Side-chain swaps in a minibinder against a DUF4248 protein

The starting design is a 72-residue minibinder that sits with its third and fourth helices against a largely helical patch of its target, a DUF4248 domain-containing protein from Bacteroidales.

Target sequence: MRNKQERTVIHVEISGLHFYFGSLTAVYTKFTPEQLGVALGTLRNYRVTSDKPYQNSKCIIRKGILVTVQKSVI

Starting design: SEEEKERIAREIVRVLMEEGVEKAREVVKRLREEYGIDTLREVADDLEVWAEIIKSHGPEAAVKMMLNYLMN

On binder helix 3, D46, V49 and W50 gather around target T25, while E52, I53, S56 and H57 line up along target Y28 and T29. On helix 4, M65 meets target P33, and N68 and Y69, with the terminal N72, cover the target's stretch from L40 to N45.

Every structure here, and every gain, loss or tie in binding, is estimated by computation and not measured. Each design is made from and compared with the reference, the best design so far, which is initially the starting design. Swaps are always in the binder.

Design 1. With H57->W/N68->Y, is binding to the target tightened or loosened? Prediction: Loosened, by the look of it. In the reference, H57 and N68 hydrogen-bond to the target backbone at Y28 and G41, respectively. With larger aromatics at both positions, the binder cannot be placed reliably, and neither swap can be blamed individually.

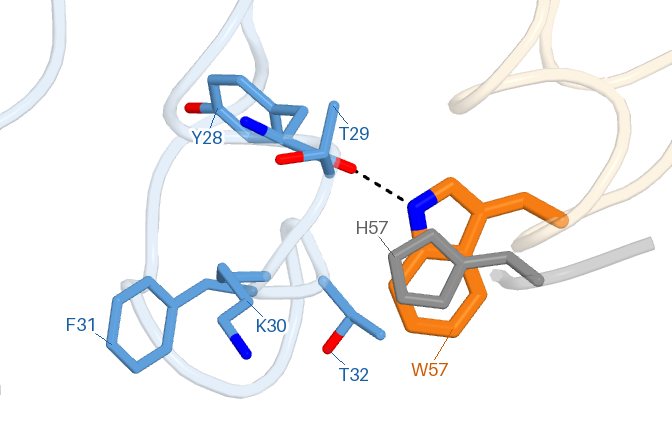
H57->W beside target Y28 through T32, with the old side chain gray, the new one orange and target residues blue. These views use one predicted model apiece and draw its polar contacts as dashes; the text goes by what most predictions agree on, which may be fewer bonds.

Design 2. Is S56->Y harmful or helpful? Prediction: Harmful, apparently. The small serine hydrogen-bonds to the backbone of target T29, whereas the tyrosine design has no dependable bound arrangement. A position so near the target's main chain may lack room for a ring.

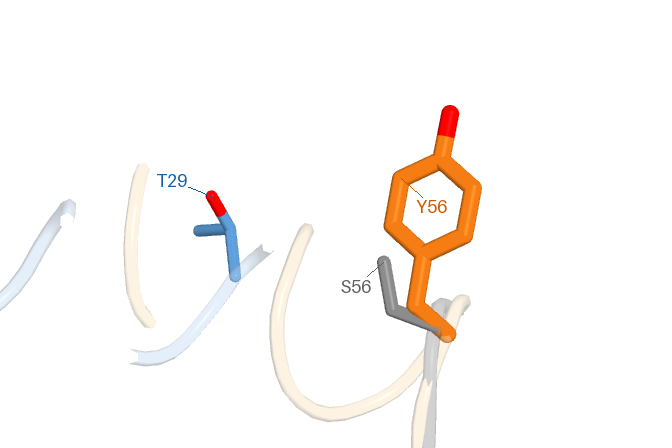
S56->Y beside target T29.

Design 3. True or false: H57->R/Y69->E would cost the binder some of its binding to the target. Prediction: True, binding is lost. Charged residues replace H57, which bonds to the backbone of target Y28, and Y69, which lies against target L40 and R44. The new contacts are uncertain, but glutamate is plausibly a poor neighbour for the nonpolar L40.

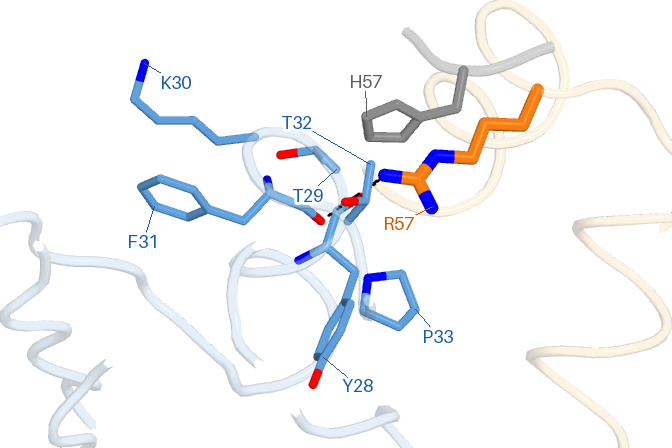
H57->R with target Y28 through P33.

Design 4. What's the likely effect of T39->M/Y69->L? Prediction: Likely a large gain in binding. On helix 3, T39 only grazes target R44, while the longer methionine rests against it. On helix 4, leucine keeps the tyrosine's contact with target L40 but gives up those with R44, and binder N72 loses a hydrogen bond to target N45. Better nonpolar fit may outweigh these losses, though the credit cannot be divided between the swaps. This design becomes the reference.

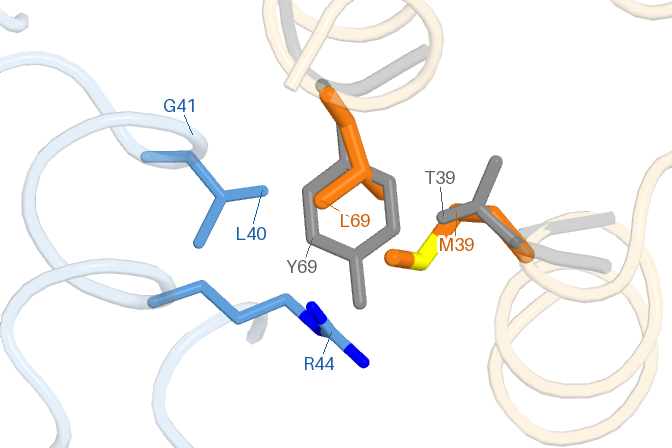
T39->M/Y69->L with target L40, G41 and R44.

Design 5. Will the target be bound less tightly after I53->Q/L69->Y? Prediction: Yes, far less tightly. In the reference, I53 lies against target Y28 and T29, and L69 against target L40. The new design finds no convincing placement. Making position 53 polar, returning the bulky tyrosine to 69, or both could be responsible.

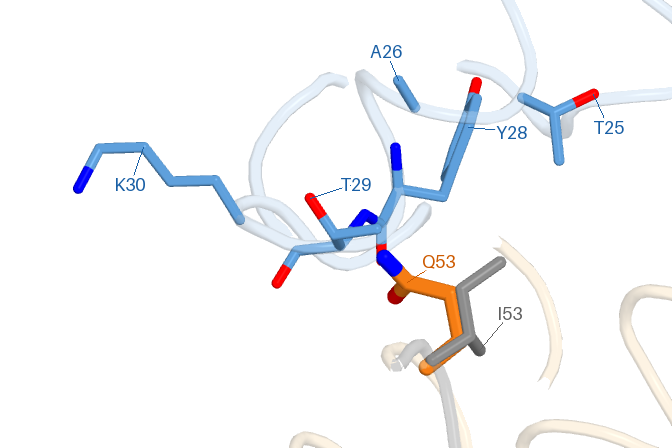
I53->Q laid onto the reference's pose, near target T25, Y28 and T29.

Design 6. With D46->F/N72->F, is binding tightened or loosened? Prediction: Greatly loosened, by the look of it. D46 touches target T25 and hydrogen-bonds to it, while N72 only brushes target N45. Phenylalanine's side chain cannot supply that bond, which may matter, but the swaps come together and the resulting geometry is uncertain.

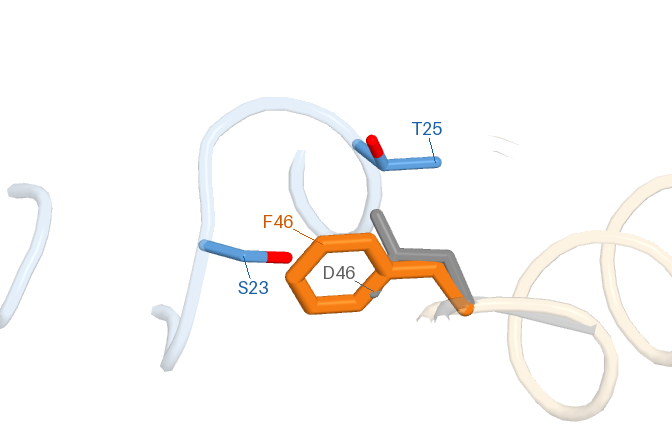
D46->F overlaid on the reference's pose, beside target S23 and T25.

Design 7. Is E52->L harmful or helpful? Prediction: Neither, apparently. Glutamate and leucine both lean on target T29 from helix 3, suggesting that this contact does not depend on charge. The reference keeps E52.

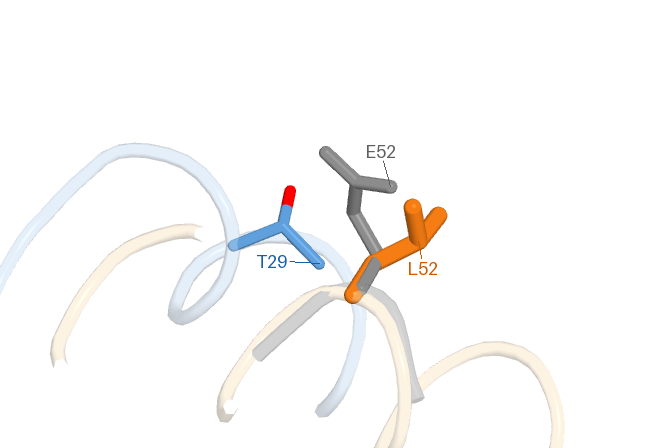
E52->L next to target T29.

Design 8. True or false: S56->N would cost the binder some of its binding. Prediction: False; it gains binding. Asparagine preserves the hydrogen bond to the backbone of target T29. Neighbouring binder H57 now bonds to that backbone too, while losing contact with target T32. A slightly longer polar side chain may seat this part of helix 3 better. N56 joins the reference.

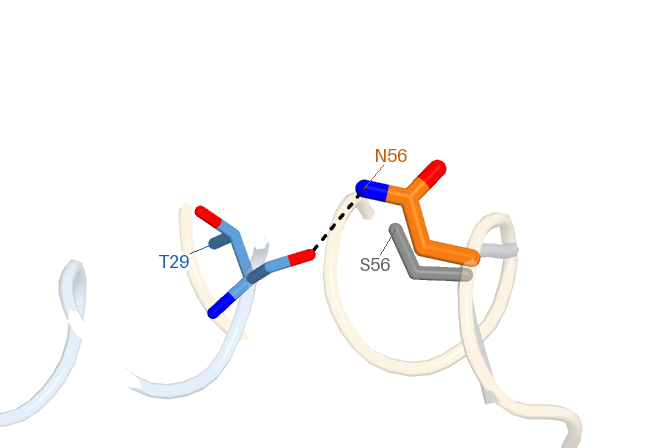
S56->N with target T29.

Design 9. What's the likely effect of V49->N/I53->K? Prediction: Likely a large loss in binding. V49 covers target T25 and A26, and I53, one helical turn along, covers target Y28 and T29. No trustworthy complex emerges after the swaps. An amide and a charge probably suit this strip poorly, since both are costly to withdraw from water.

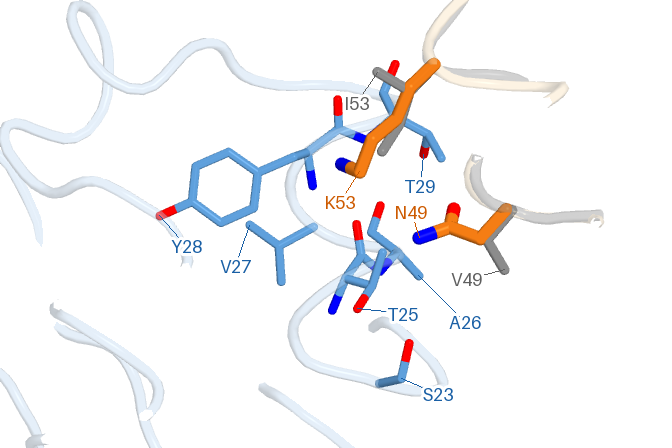
V49->N/I53->K laid onto the reference's pose, near target T25, A26, Y28 and T29.

Design 10. Will the target be bound less tightly after M39->D/I53->F? Prediction: Yes, much less tightly. Aspartate might seem a natural partner for target R44, but it lacks the long nonpolar surface that M39 lays against that residue. Phenylalanine may also be too bulky for the place I53 fills beside target Y28 and T29. With the binder's position unresolved, both explanations are tentative.

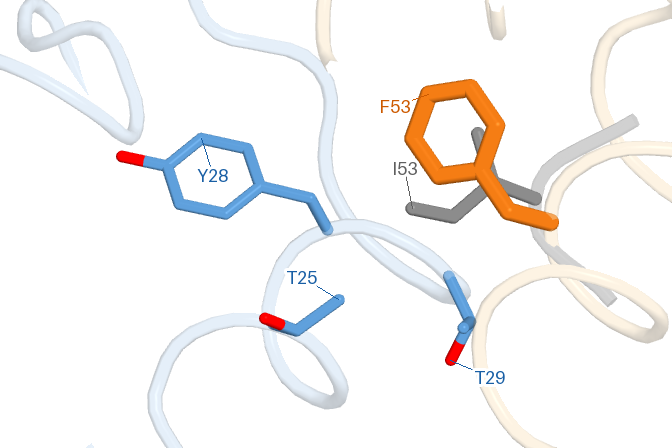
I53->F among target T25, Y28 and T29.

Design 11. With M39->R/V49->A, is binding tightened or loosened? Prediction: Seemingly neither. R39 brings a positive charge close to the positive target R44, but also hydrogen-bonds to target N45. The smaller A49 still reaches target T25, though not A26, and binder D46 gains a hydrogen bond to target S23. These gains and losses may cancel, and neither swap is carried forward.

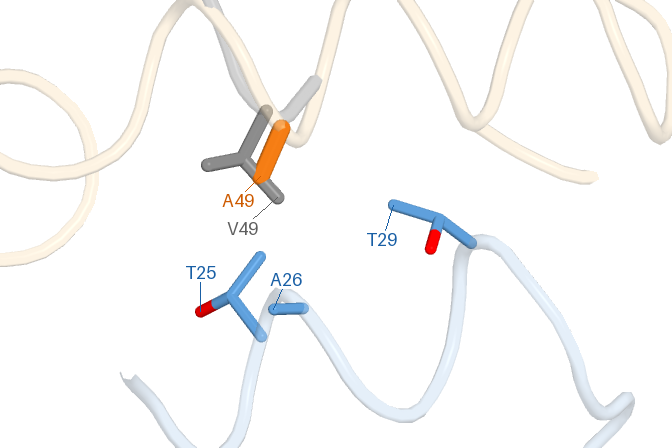
V49->A with target T25, A26 and T29.

Design 12. Is W50->H harmful or helpful? Prediction: Very harmful, apparently. Tryptophan spans target T25 and L40 from helix 3, whereas histidine only skims T25. Binder M65 picks up a contact with L40, but that does not make up the loss. This lone swap suggests that the site needs the broad, mostly nonpolar face of the larger ring system.

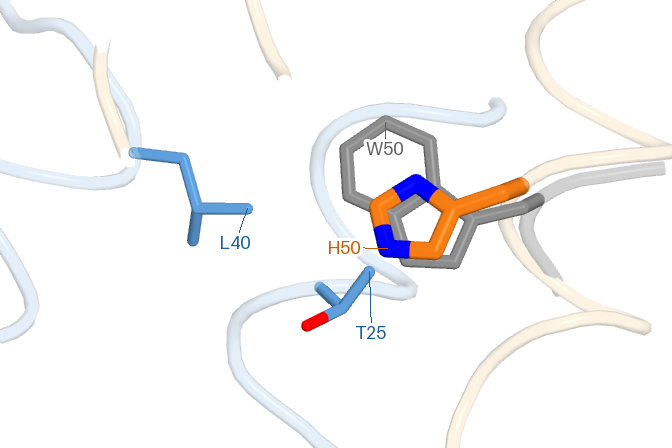
W50->H beside target T25 and L40.

Design 13. True or false: N56->Y/L69->Y would cost the binder some of its binding. Prediction: True, a great deal is lost. Tyrosines replace the asparagine bonded to the backbone of target T29 and the leucine touching target L40, and how the binder then sits is unclear. Crowding is a plausible cause, in keeping with the tyrosines of designs 2 and 5.

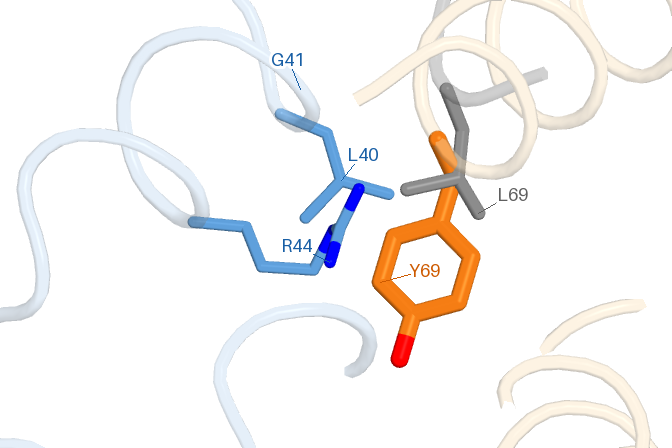
L69->Y with target L40, G41 and R44.

Design 14. What's the likely effect of H57->W/M65->I? Prediction: Likely a gain in binding. W57 keeps the hydrogen bond to the backbone of target Y28 and trades histidine's contacts with T29 for contacts with target F31 and T32. I65 retains methionine's partners, target Y28 and P33, and adds L40. Binder N68 also gains a contact with target A39 and a hydrogen bond to the backbone of T42. Broader coverage may explain the gain, and both swaps enter the reference. Since W57 also appears in design 1, its value may depend on the residues accompanying it.

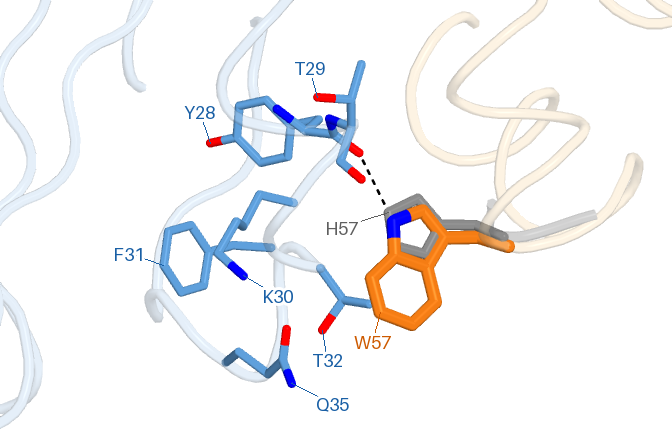
H57->W with target Y28 through T32 and Q35.

Design 15. Will the target be bound less tightly after L69->E? Prediction: Yes, far less tightly. Glutamate touches target L40 and G41 as leucine does, and even adds a salt bridge to target R44, so the contacts alone do not explain the loss. Holding a charge against the nonpolar L40 may cost more than the bridge returns.

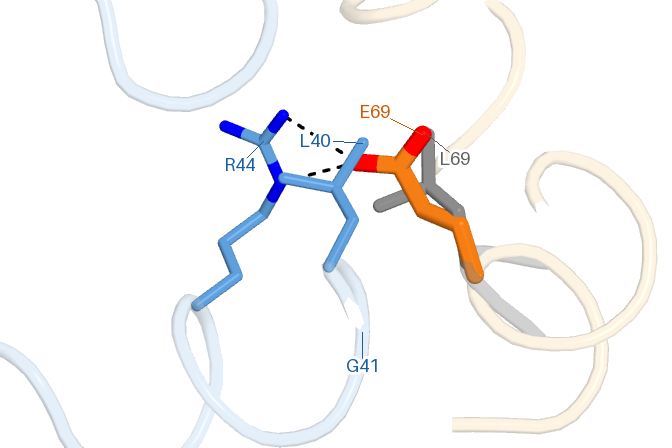
L69->E beside target L40, G41 and R44.

Design 16. With E42->D/V49->K, is binding tightened or loosened? Prediction: Sharply loosened, by the look of it. Binder E42, on helix 3, forms a salt bridge with target R44, which the shorter aspartate may struggle to reach. Lysine puts a long, charged chain where valine fits against target T25 and A26. The modelled complex is too uncertain to show which matters more.

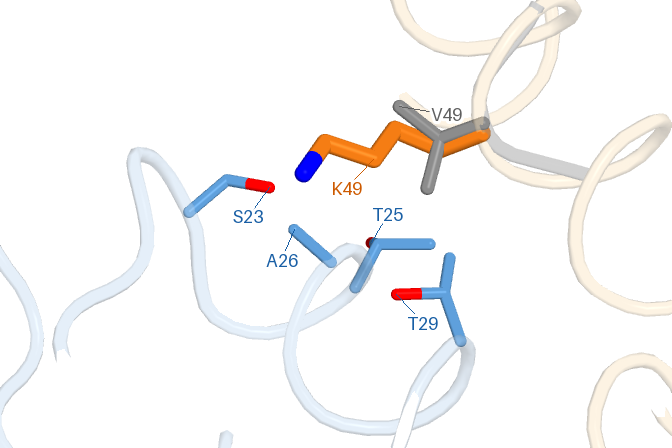
V49->K overlaid on the reference's pose, near target S23, T25, A26 and T29.

Design 17. Is N68->A harmful or helpful? Prediction: Very harmful, apparently. N68 rests on target A39 and hydrogen-bonds to the target backbone at G41 and T42, while alanine makes only glancing contact with A39 and G41. Binder E42 gains contact with target R44, but the missing hydrogen bonds probably count for more.

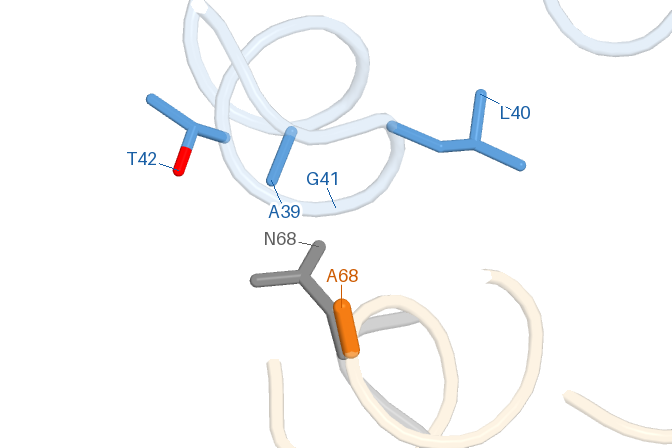
N68->A with target A39, L40, G41 and T42.

The best of the series is design 14, which differs from the start by T39->M/S56->N/H57->W/M65->I/Y69->L. It is predicted to bind far better than the starting design, and its interface is modelled with confidence.

Final design: SEEEKERIAREIVRVLMEEGVEKAREVVKRLREEYGIDMLREVADDLEVWAEIIKNWGPEAAVKIMLNLLMN

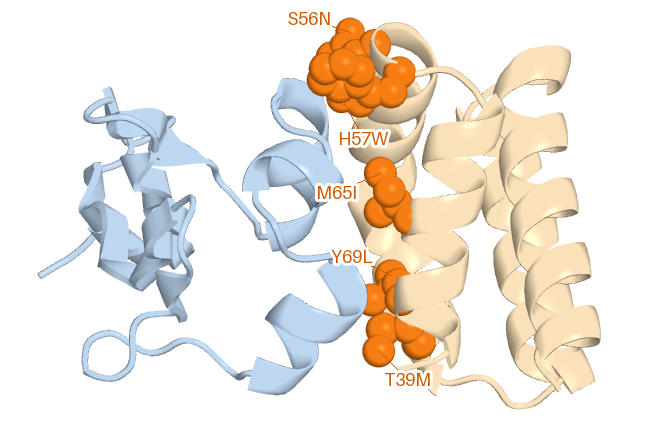
The whole final complex, with the target pale blue, the binder pale orange and side chains that differ from the start as orange spheres.

What does this target want from a binder? The predictions favor well-fitted nonpolar side chains over target T25, Y28 and L40: a broad tryptophan at binder position 50, and branched aliphatic residues at 53, 65 and 69. Position 49 appears to suit something small and nonpolar. W57 extends the contact to target F31 and T32, while M39 and the acidic E42 meet target R44. Among these, single swaps support W50 and L69, and the others are judged only in pairs.

The predictions also favor compact polar side chains where target backbone is available, with N56 bonding to T29 and N68 to G41 and T42. Binder D46 probably helps through its bond to target T25. Position 52 accepts either glutamate or leucine. The changes to avoid are shrinking W50 or N68, placing tyrosine at 56 and probably at 69, and, on the evidence of paired swaps, putting polar or charged residues at 49 and 53. Glutamate at 69 is disfavored even when it forms a salt bridge.